The starting design is a 75-residue minibinder that lays two helices against its target, a peroxiredoxin family protein from Halobacteria.

Target sequence: MDKIGIIVSNENPKSLAMAMNLGHTALASNIEVITYFTFDGLTHLMEGEKDLSAIEPLLDAGMPNPYDLLDQFVADGSDLVSTVACTTTLDMLEWEQEAMDDSVTTKFAGAATFLNEVDDADQVFTF

Starting binder sequence: SEWAEQVKQFLQFSLPLLQQIVAQGAVEKLNVGNLKIFIRWLRQEVKEEGLMDEEMAREFEKLEDFLDYAERLLQ

The two are predicted to dock like this:
């Protein structure tokens, strides 16, 4: 297995936790991971404080904050990892690209570019 | 539900991937402790929401058993 795609389409930190645990596991196998943040999922890439209330039991059990996992994913991933902010969603919401945290956003692209990049992926997951 | 389908996808993919990592001799690249915490939490969440079915229960058990095995390899 050489490449996977992950789509994150909602704002729930549970979805990010699933995406990041999957993505880190794939990266440990040297699998290329393209993570596409679209619709409400785009909020995970925004600057600012995140609402973690939905995953407080996970954090209390000692699991790292999923947003810290996202930071590590991008920092450790090198050329195997891309975190893509959906430009169609940005345009629809009238948000500037500068609203995205550039430490965790590696690329800006629309759905057509993403579909072309994962055309040869072994699997695409949606969270 | 959509959440239940997302959990099934995660479970069905994760075990073969973890098996591949161990087969490649790369188990030290895994944070097995973090994965065990996450999987136990996820199992409890699915159960509390009333979404656990027989397929999910089997997949959780297989995954947790494999993570226990991977943890022993690191010790």
């Amino acid at each position: 297995m050489d490449k996977i795609g992950i789509i994150v389409s909602n704002e729930n930190p549970k979805s990010l936790a699933m995406a990041m645990n999957l993505g880190h596991t794939a990266l440990a196998s040297n699998i290329e991971v393209i993570t596409y943040f679209t619709f409400d999922g785009l909020t995970h890439l925004m600057e600012g404080e995140k609402d973690l209330s939905a995953i407080e039991p996970l954090l209390d059990a000692g699991m790292p904050n999923p947003y810290d996992l996202l930071d590590q994913f991008v920092a450790d991933g090198s050329d195997l990892v891309s975190t893509v902010a959906c430009t169609t969603t940005l345009d629809m919401l009238e948000w500037e690209q500068e609203a995205m945290d550039d430490s965790v956003t590696t690329k800006f692209a629309g759905a057509a570019t993403f579909l072309n990049e994962v055309d040869d992926a072994d699997q695409v997951f949606t969270f | 539900s959509e959440w239940a389908e997302q959990v099934k996808q995660f479970l069905q993919f994760s075990l073969p991937l973890l098996q591949q990592i161990v087969a490649q001799g790369a188990v030290e690249k895994l944070n097995v402790g973090n994965l065990k915490i996450f999987i136990r939490w996820l199992r409890q969440e699915v159960k509390e929401e009333g979404l656990m079915d027989e397929e999910m229960a089997r997949e959780f058990e297989k995954l947790e058993d494999f993570l226990d095995y991977a943890e022993r390899l690191l010790q």

On binder helix 1, Phe10, Phe13 and Leu17 cover a largely nonpolar target surface that includes Met18, Leu22, Ile31 and Phe125. On helix 2, Phe38 rests against the target's Ala17, Met18, Asn21 and Leu58, while Glu45 forms a salt bridge with target Lys14.

All structures and binding effects described here are computed, and none has been measured in a laboratory. Each design adds a mutation to the template, meaning the best design so far.

## Design 1: N31L

Binder Asn31, on helix 2, has no lasting contact with the target. Replacing it with leucine is predicted to improve binding greatly, and N31L becomes part of the template.

Leu31 lies against target His24 and Thr25, while binder Lys29 and Asn34 lose touch with target Ala28 and Met63, respectively. Leucine is close to asparagine in size but nonpolar, so it probably gains by covering the histidine ring and the threonine methyl group. Even polar residues offer surfaces that a hydrocarbon can use.

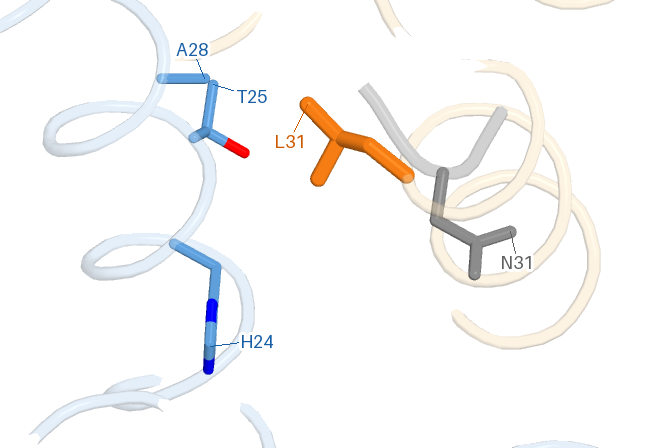
N31L with target His24, Thr25 and Ala28, showing the old side chain in gray, the new one in orange and target residues in blue. The close-ups each come from a single predicted structure, whose polar contacts are dashed; the text follows the consensus of the predictions, so the two can differ.

## Design 2: Q6M

Gln6, on binder helix 1, touches Phe127 at the end of the target chain. With methionine in its place, computed binding goes down, and the template is unchanged.

Met6 keeps that contact and adds target Thr126. The two side chains have similar reach, so the loss may reflect a preference for glutamine's amide, which can hydrogen bond with water or nearby backbone.

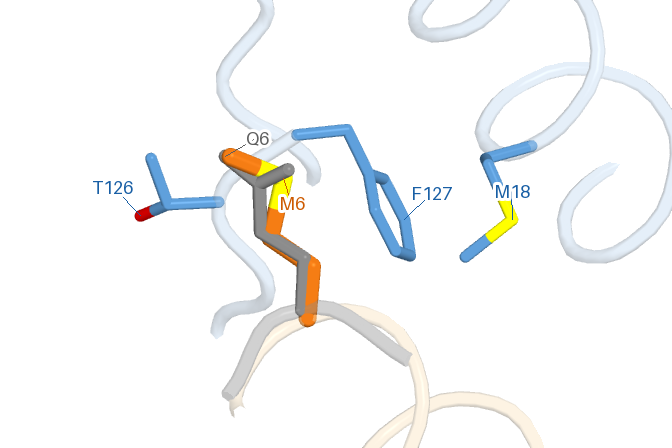
Q6M beside target Met18, Thr126 and Phe127.

## Design 3: L35F

This mutation puts an aromatic ring at binder Leu35, which meets target Asn21 from helix 2. It is predicted to impair binding severely, so leucine stays.

Phe35 reaches no new partner, and binder Leu17 and Leu31 come away from target Ile31 and Thr25, respectively. A likely explanation is that the ring fits the space poorly and pushes neighboring parts of the interface apart.

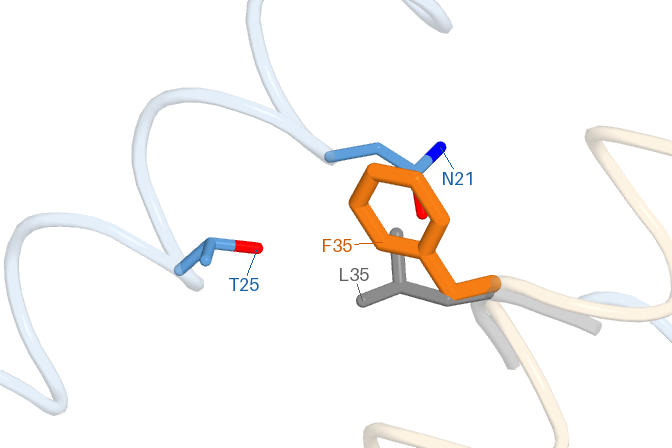
L35F with target Asn21 and Thr25.

## Design 4: F10Y

Binder Phe10 sits among target Met18, Asn21, Leu22 and Phe127, and tyrosine adds a hydroxyl to its ring. Computed binding holds about level, and the template keeps phenylalanine.

Tyr10 retains only Met18 and Leu22 of those partners, and binder Ile21 and Leu31 both slip off target Thr25. An aromatic ring over the methionine and leucine seems to supply what matters, with the hydroxyl bringing no net benefit.

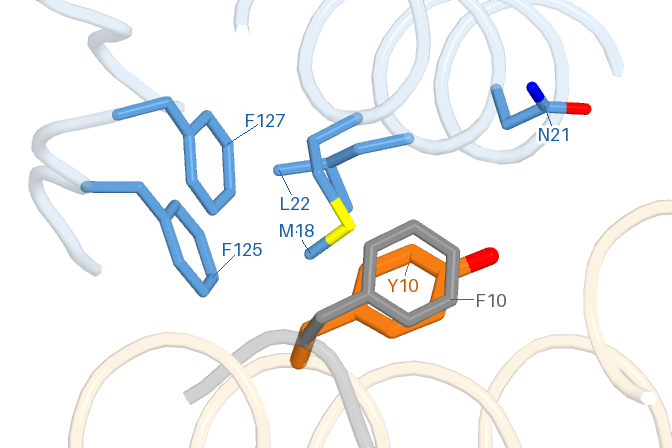
F10Y among target Met18, Asn21, Leu22, Phe125 and Phe127.

## Design 5: F10I

Isoleucine now replaces the same binder ring, Phe10, with its contacts to target Met18, Asn21, Leu22 and Phe127. Predicted binding falls sharply, and the mutation is dropped.

Ile10 touches only target Phe127. Binder Leu17, Ile21 and Leu42 also lose their respective contacts with target Ala26, Thr25 and Met18. Together with the tyrosine result, this suggests that hydrophobicity is not enough here: the position needs the reach and flat face of a ring.

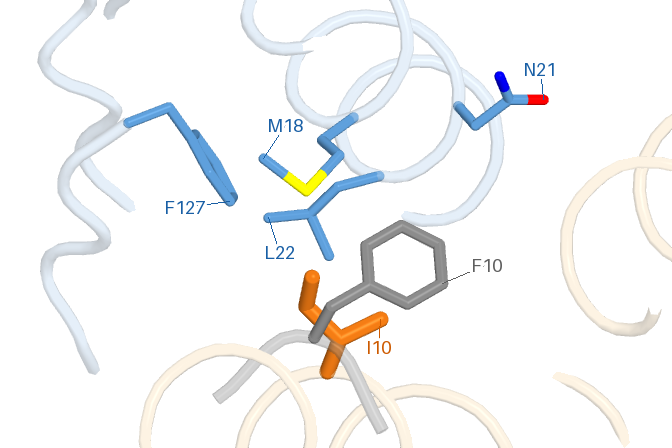
F10I with target Met18, Asn21, Leu22 and Phe127.

## Design 6: Q6I

Binder Gln6, next to target Phe127, becomes isoleucine, a nonpolar residue that branches close to the backbone. Computed binding goes down steeply, so glutamine remains.

Ile6 touches target Met18 as well as Phe127. As with methionine, added contact fails to help. Losing the amide may again be costly, and the stiffer, branched shape may add to the penalty.

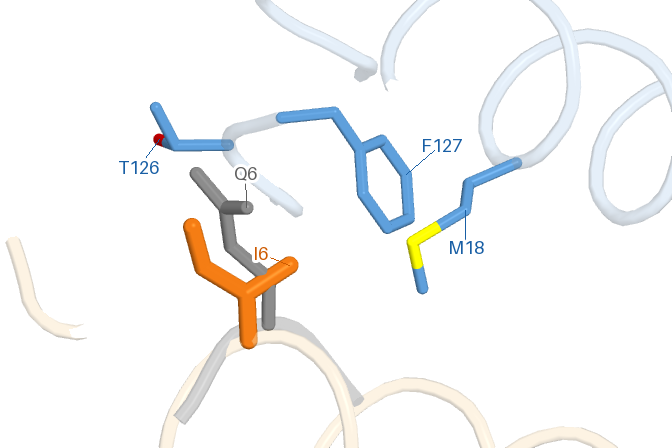
Q6I near target Met18, Thr126 and Phe127.

## Design 7: Q6F

Phenylalanine at binder position 6 offers a ring to target Phe127, which the template's glutamine touches. The mutation is predicted to impair binding heavily and is not kept.

Phe6 spreads over target Met18, Thr126 and Phe127. Binder Gln9 gains a hydrogen bond to the backbone of target Thr126, binder Phe13 reaches target Gln123, and binder Leu17 leaves target Ile31. These contacts alone do not explain so large a loss, but all three nonpolar replacements point toward a need for a polar side chain.

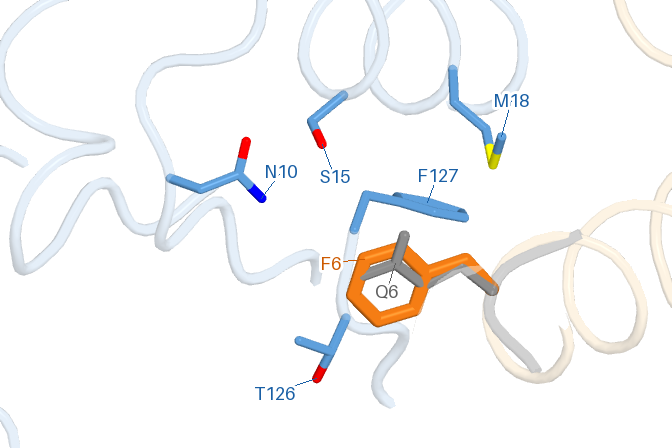
Q6F with target Asn10, Ser15, Met18, Thr126 and Phe127.

## Design 8: F13M

Binder Phe13 nestles in a nonpolar cluster of target Met1, Ile4, Leu22 and Phe125. Exchanging it for methionine lowers computed binding, leaving the template as it is.

Met13 misses Ile4 but keeps the rest of the cluster. Binder Gln6 and Gln9 gain contacts, while binder Leu17 and Leu42 separate from target Ile31 and Met18, respectively. A thin, flexible chain probably fills this hollow less well than a rigid ring does.

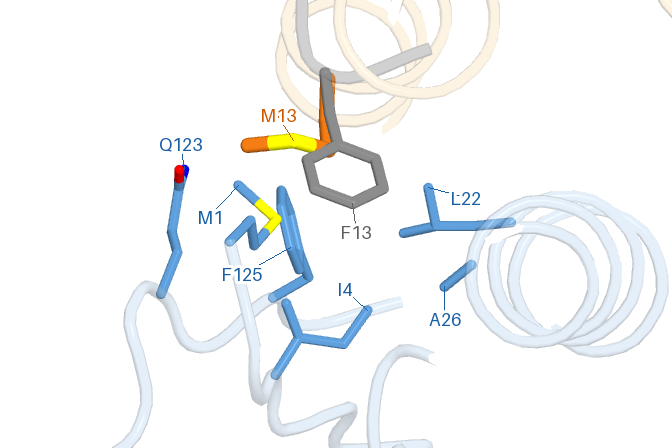
F13M amid target Met1, Ile4, Leu22, Ala26, Gln123 and Phe125.

## Design 9: W41S

On helix 2, binder Trp41 leans on target Lys14, Pro57 and Leu58, and serine removes nearly all of its bulk. Predicted binding is essentially unchanged, and the template retains tryptophan.

Ser41 touches only target Leu58. Binder Phe38 loses that same leucine, and binder Glu45 settles against target Lys14, which may partly compensate. The tryptophan apparently contributes little overall, a reminder that size is a poor guide to importance.

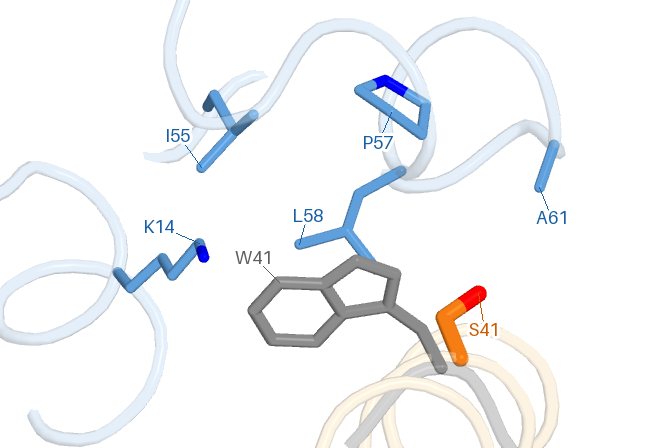
W41S with target Lys14, Ile55, Pro57, Leu58 and Ala61.

## Design 10: F38W

Binder Phe38 is surrounded by target Ala17, Met18, Asn21, Leu58 and Met63. Enlarging it to tryptophan is predicted to impair binding, and the mutation is set aside.

Trp38 has exactly the same partners, so the contacts give no explanation. Possibly the pocket already matches a phenyl ring and accepts the larger indole only with some strain.

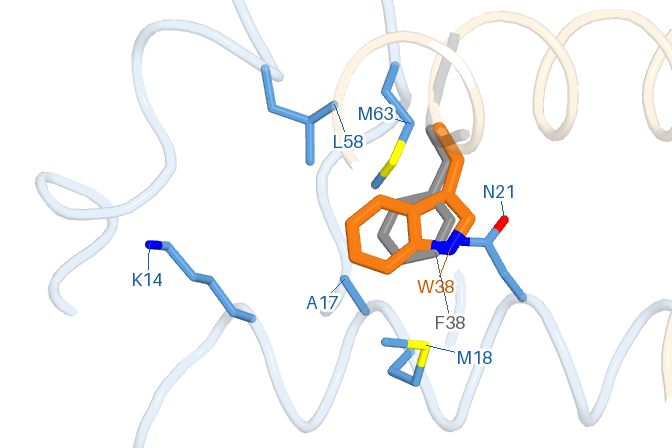
F38W among target Lys14, Ala17, Met18, Asn21, Leu58 and Met63.

## Design 11: L18Y

Leu18, on binder helix 1, touches target Thr25 and here becomes tyrosine. A large drop in computed binding follows, so the template keeps leucine.

The modelled complex is too uncertain to say what Tyr18 touches. One possibility is that a long ring with a polar tip finds no room near the threonine.

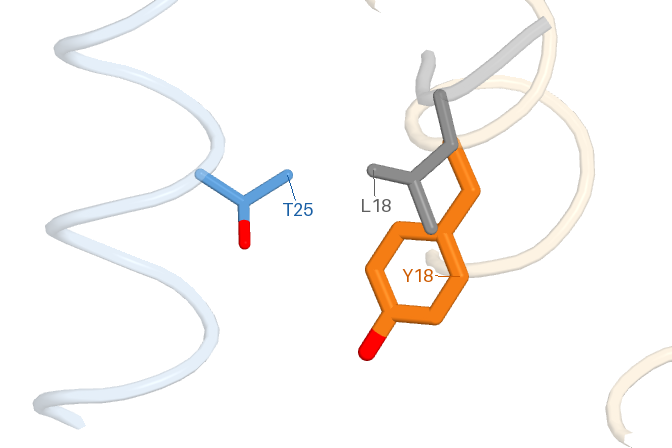
L18Y with target Thr25.

## Design 12: F38V

Valine shortens binder Phe38, whose ring spans the gap from target Ala17, Met18 and Asn21 to Leu58 and Met63. Computed binding goes far down, and phenylalanine stays.

No reliable placement emerges for this design, so its contacts are unknown. Valine plausibly leaves much of the pocket empty. With tryptophan also losing ground, the site appears to suit a side chain of phenylalanine's size.

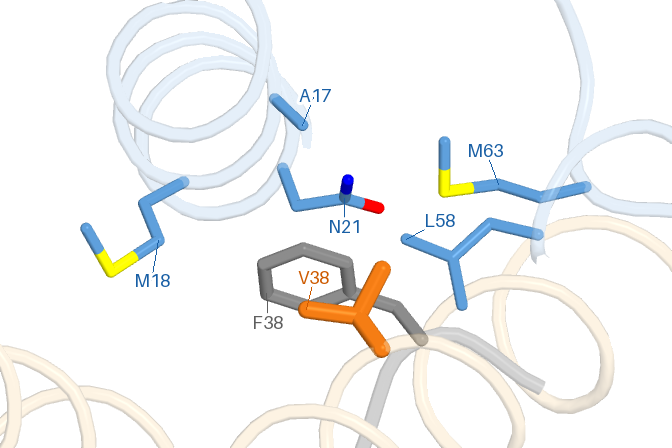
F38V with target Ala17, Met18, Asn21, Leu58 and Met63.

## Design 13: F13W

This design places tryptophan where binder Phe13 meets target Met1, Ile4, Leu22 and Phe125. Binding is predicted to suffer badly, and the template does not change.

Trp13 touches target Met1, Gln123 and Phe125 but loses Ile4 and Leu22. Binder Leu17 and Leu42 also lose contacts, although binder Gln6 and Gln9 form hydrogen bonds to target Ser15 and the Thr126 backbone, respectively. The wider ring probably cannot seat itself in the hollow, and the new polar contacts do not appear to repay the cost.

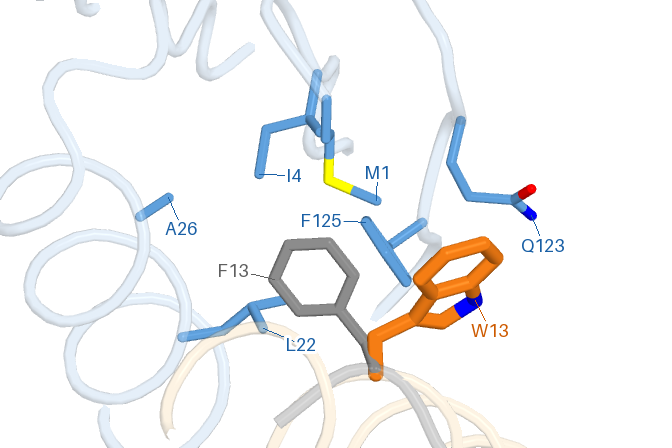
F13W beside target Met1, Ile4, Leu22, Ala26, Gln123 and Phe125.

## Design 14: L17I

Binder Leu17 contacts target Thr25, Ala26, Ser29 and Ile31. Isoleucine has the same atoms but branches nearer the backbone. Computed binding goes up, and L17I joins N31L in the template.

Ile17 keeps only Thr25 and Ile31 of those partners. Binder Phe13 now reaches target Ala26, while binder Ile21 leaves target Thr25. The altered shape may let the neighboring phenylalanine settle more fully, so that the overall fit improves even though position 17 touches less.

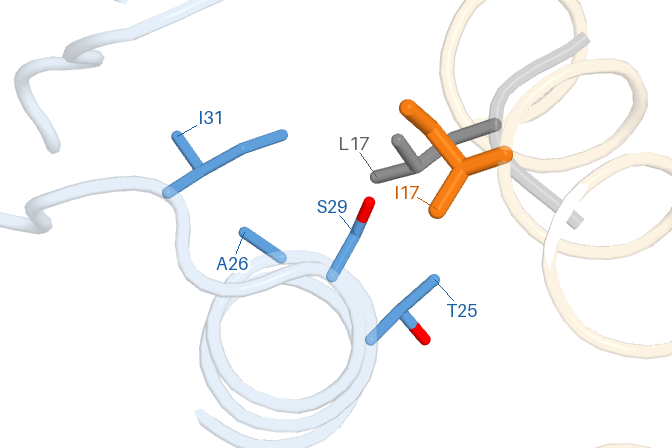
L17I with target Thr25, Ala26, Ser29 and Ile31.

## Design 15: L35N

Asparagine brings a polar amide to binder position 35, where leucine rests on target Asn21. The change is predicted to impair binding strongly and is not carried forward.

Asn35 hydrogen bonds to target Thr25 but gives up Asn21. Among several shifts on helix 1, binder Phe13 trades target Ile4 and Leu22 for Gln123. The new bond probably cannot offset the lost packing and the cost of stripping water from an amide. Since phenylalanine also fares poorly here, both leucine's shape and its nonpolar character seem to count.

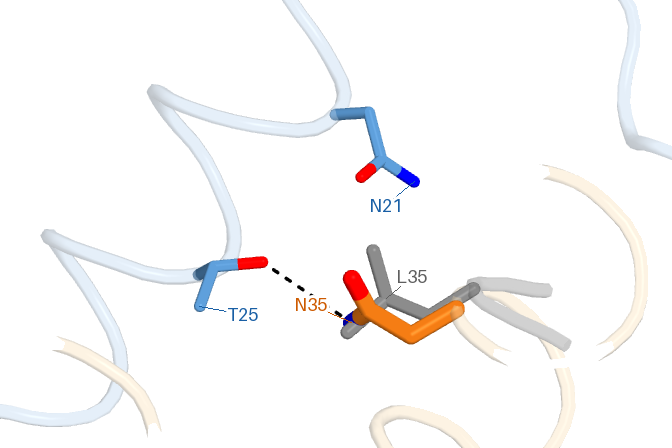
L35N near target Asn21 and Thr25.

## Design 16: F13I

In the current template, binder Phe13 touches target Met1, Ile4, Leu22, Ala26 and Phe125. When isoleucine takes its place, computed binding goes down, so phenylalanine is retained.

Ile13 falls short of target Ile4 and Ala26. Binder Phe10 and Ile17 pick up target Phe127 and Met1, respectively, and binder Gln20 hydrogen bonds to target Ser29. Like methionine, isoleucine probably underfills a hollow that seems too tight for tryptophan.

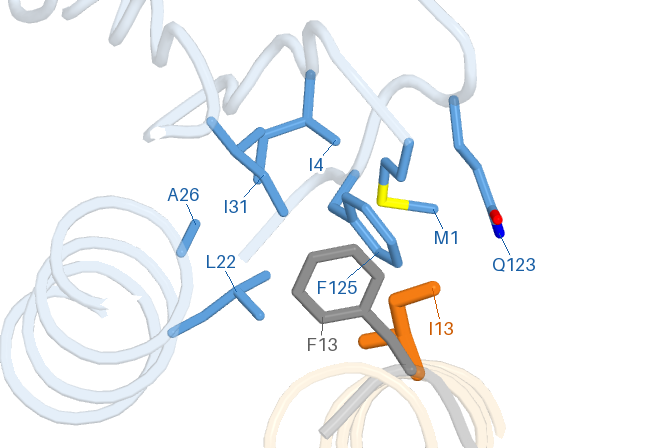
F13I among target Met1, Ile4, Leu22, Ala26, Ile31, Gln123 and Phe125.

## The resulting binder

The best design carries N31L and L17I. It is predicted to bind far better than the starting design, and its interface is modelled with confidence.

Final binder sequence: SEWAEQVKQFLQFSLPILQQIVAQGAVEKLLVGNLKIFIRWLRQEVKEEGLMDEEMAREFEKLEDFLDYAERLLQ

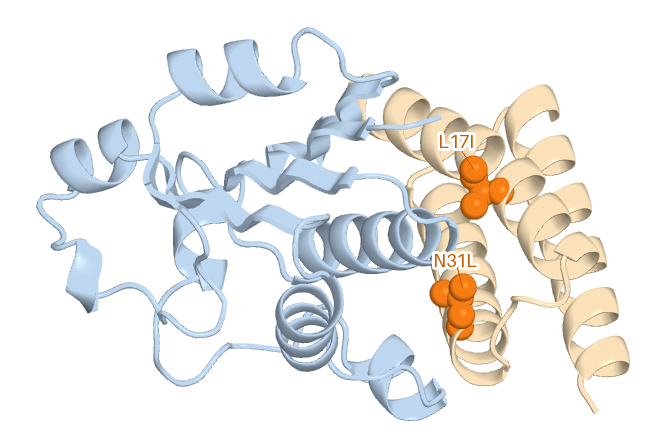
The whole final complex, with the target in pale blue, the binder in pale orange and the mutated binder side chains Ile17 and Leu31 as orange spheres.

Against this target, the predictions favor a closely fitted nonpolar core built on binder positions 10, 13 and 38. Position 10 calls for phenylalanine or tyrosine over target Met18 and Leu22. Phenylalanine is preferred to the smaller and larger residues tried both at position 13, against target Ile4, Leu22 and Phe125, and at position 38, between target Met18 and Leu58.

Around that core, they favor medium aliphatic side chains facing the target stretch from Asn21 to Ile31: leucine at binder positions 18, 31 and 35, and isoleucine at 17. The larger computed gain comes from binder Leu31 beside target His24. Binder position 6 does best as glutamine, which hydrogen bonds to the backbone of target Thr126 in the final model, whereas position 41 tolerates either tryptophan or serine.

The predictions argue against nonpolar residues at binder position 6, aromatic rings at 18 or 35, and a polar amide at 35. They also disfavor extra contacts or hydrogen bonds that come at the expense of the core's fit.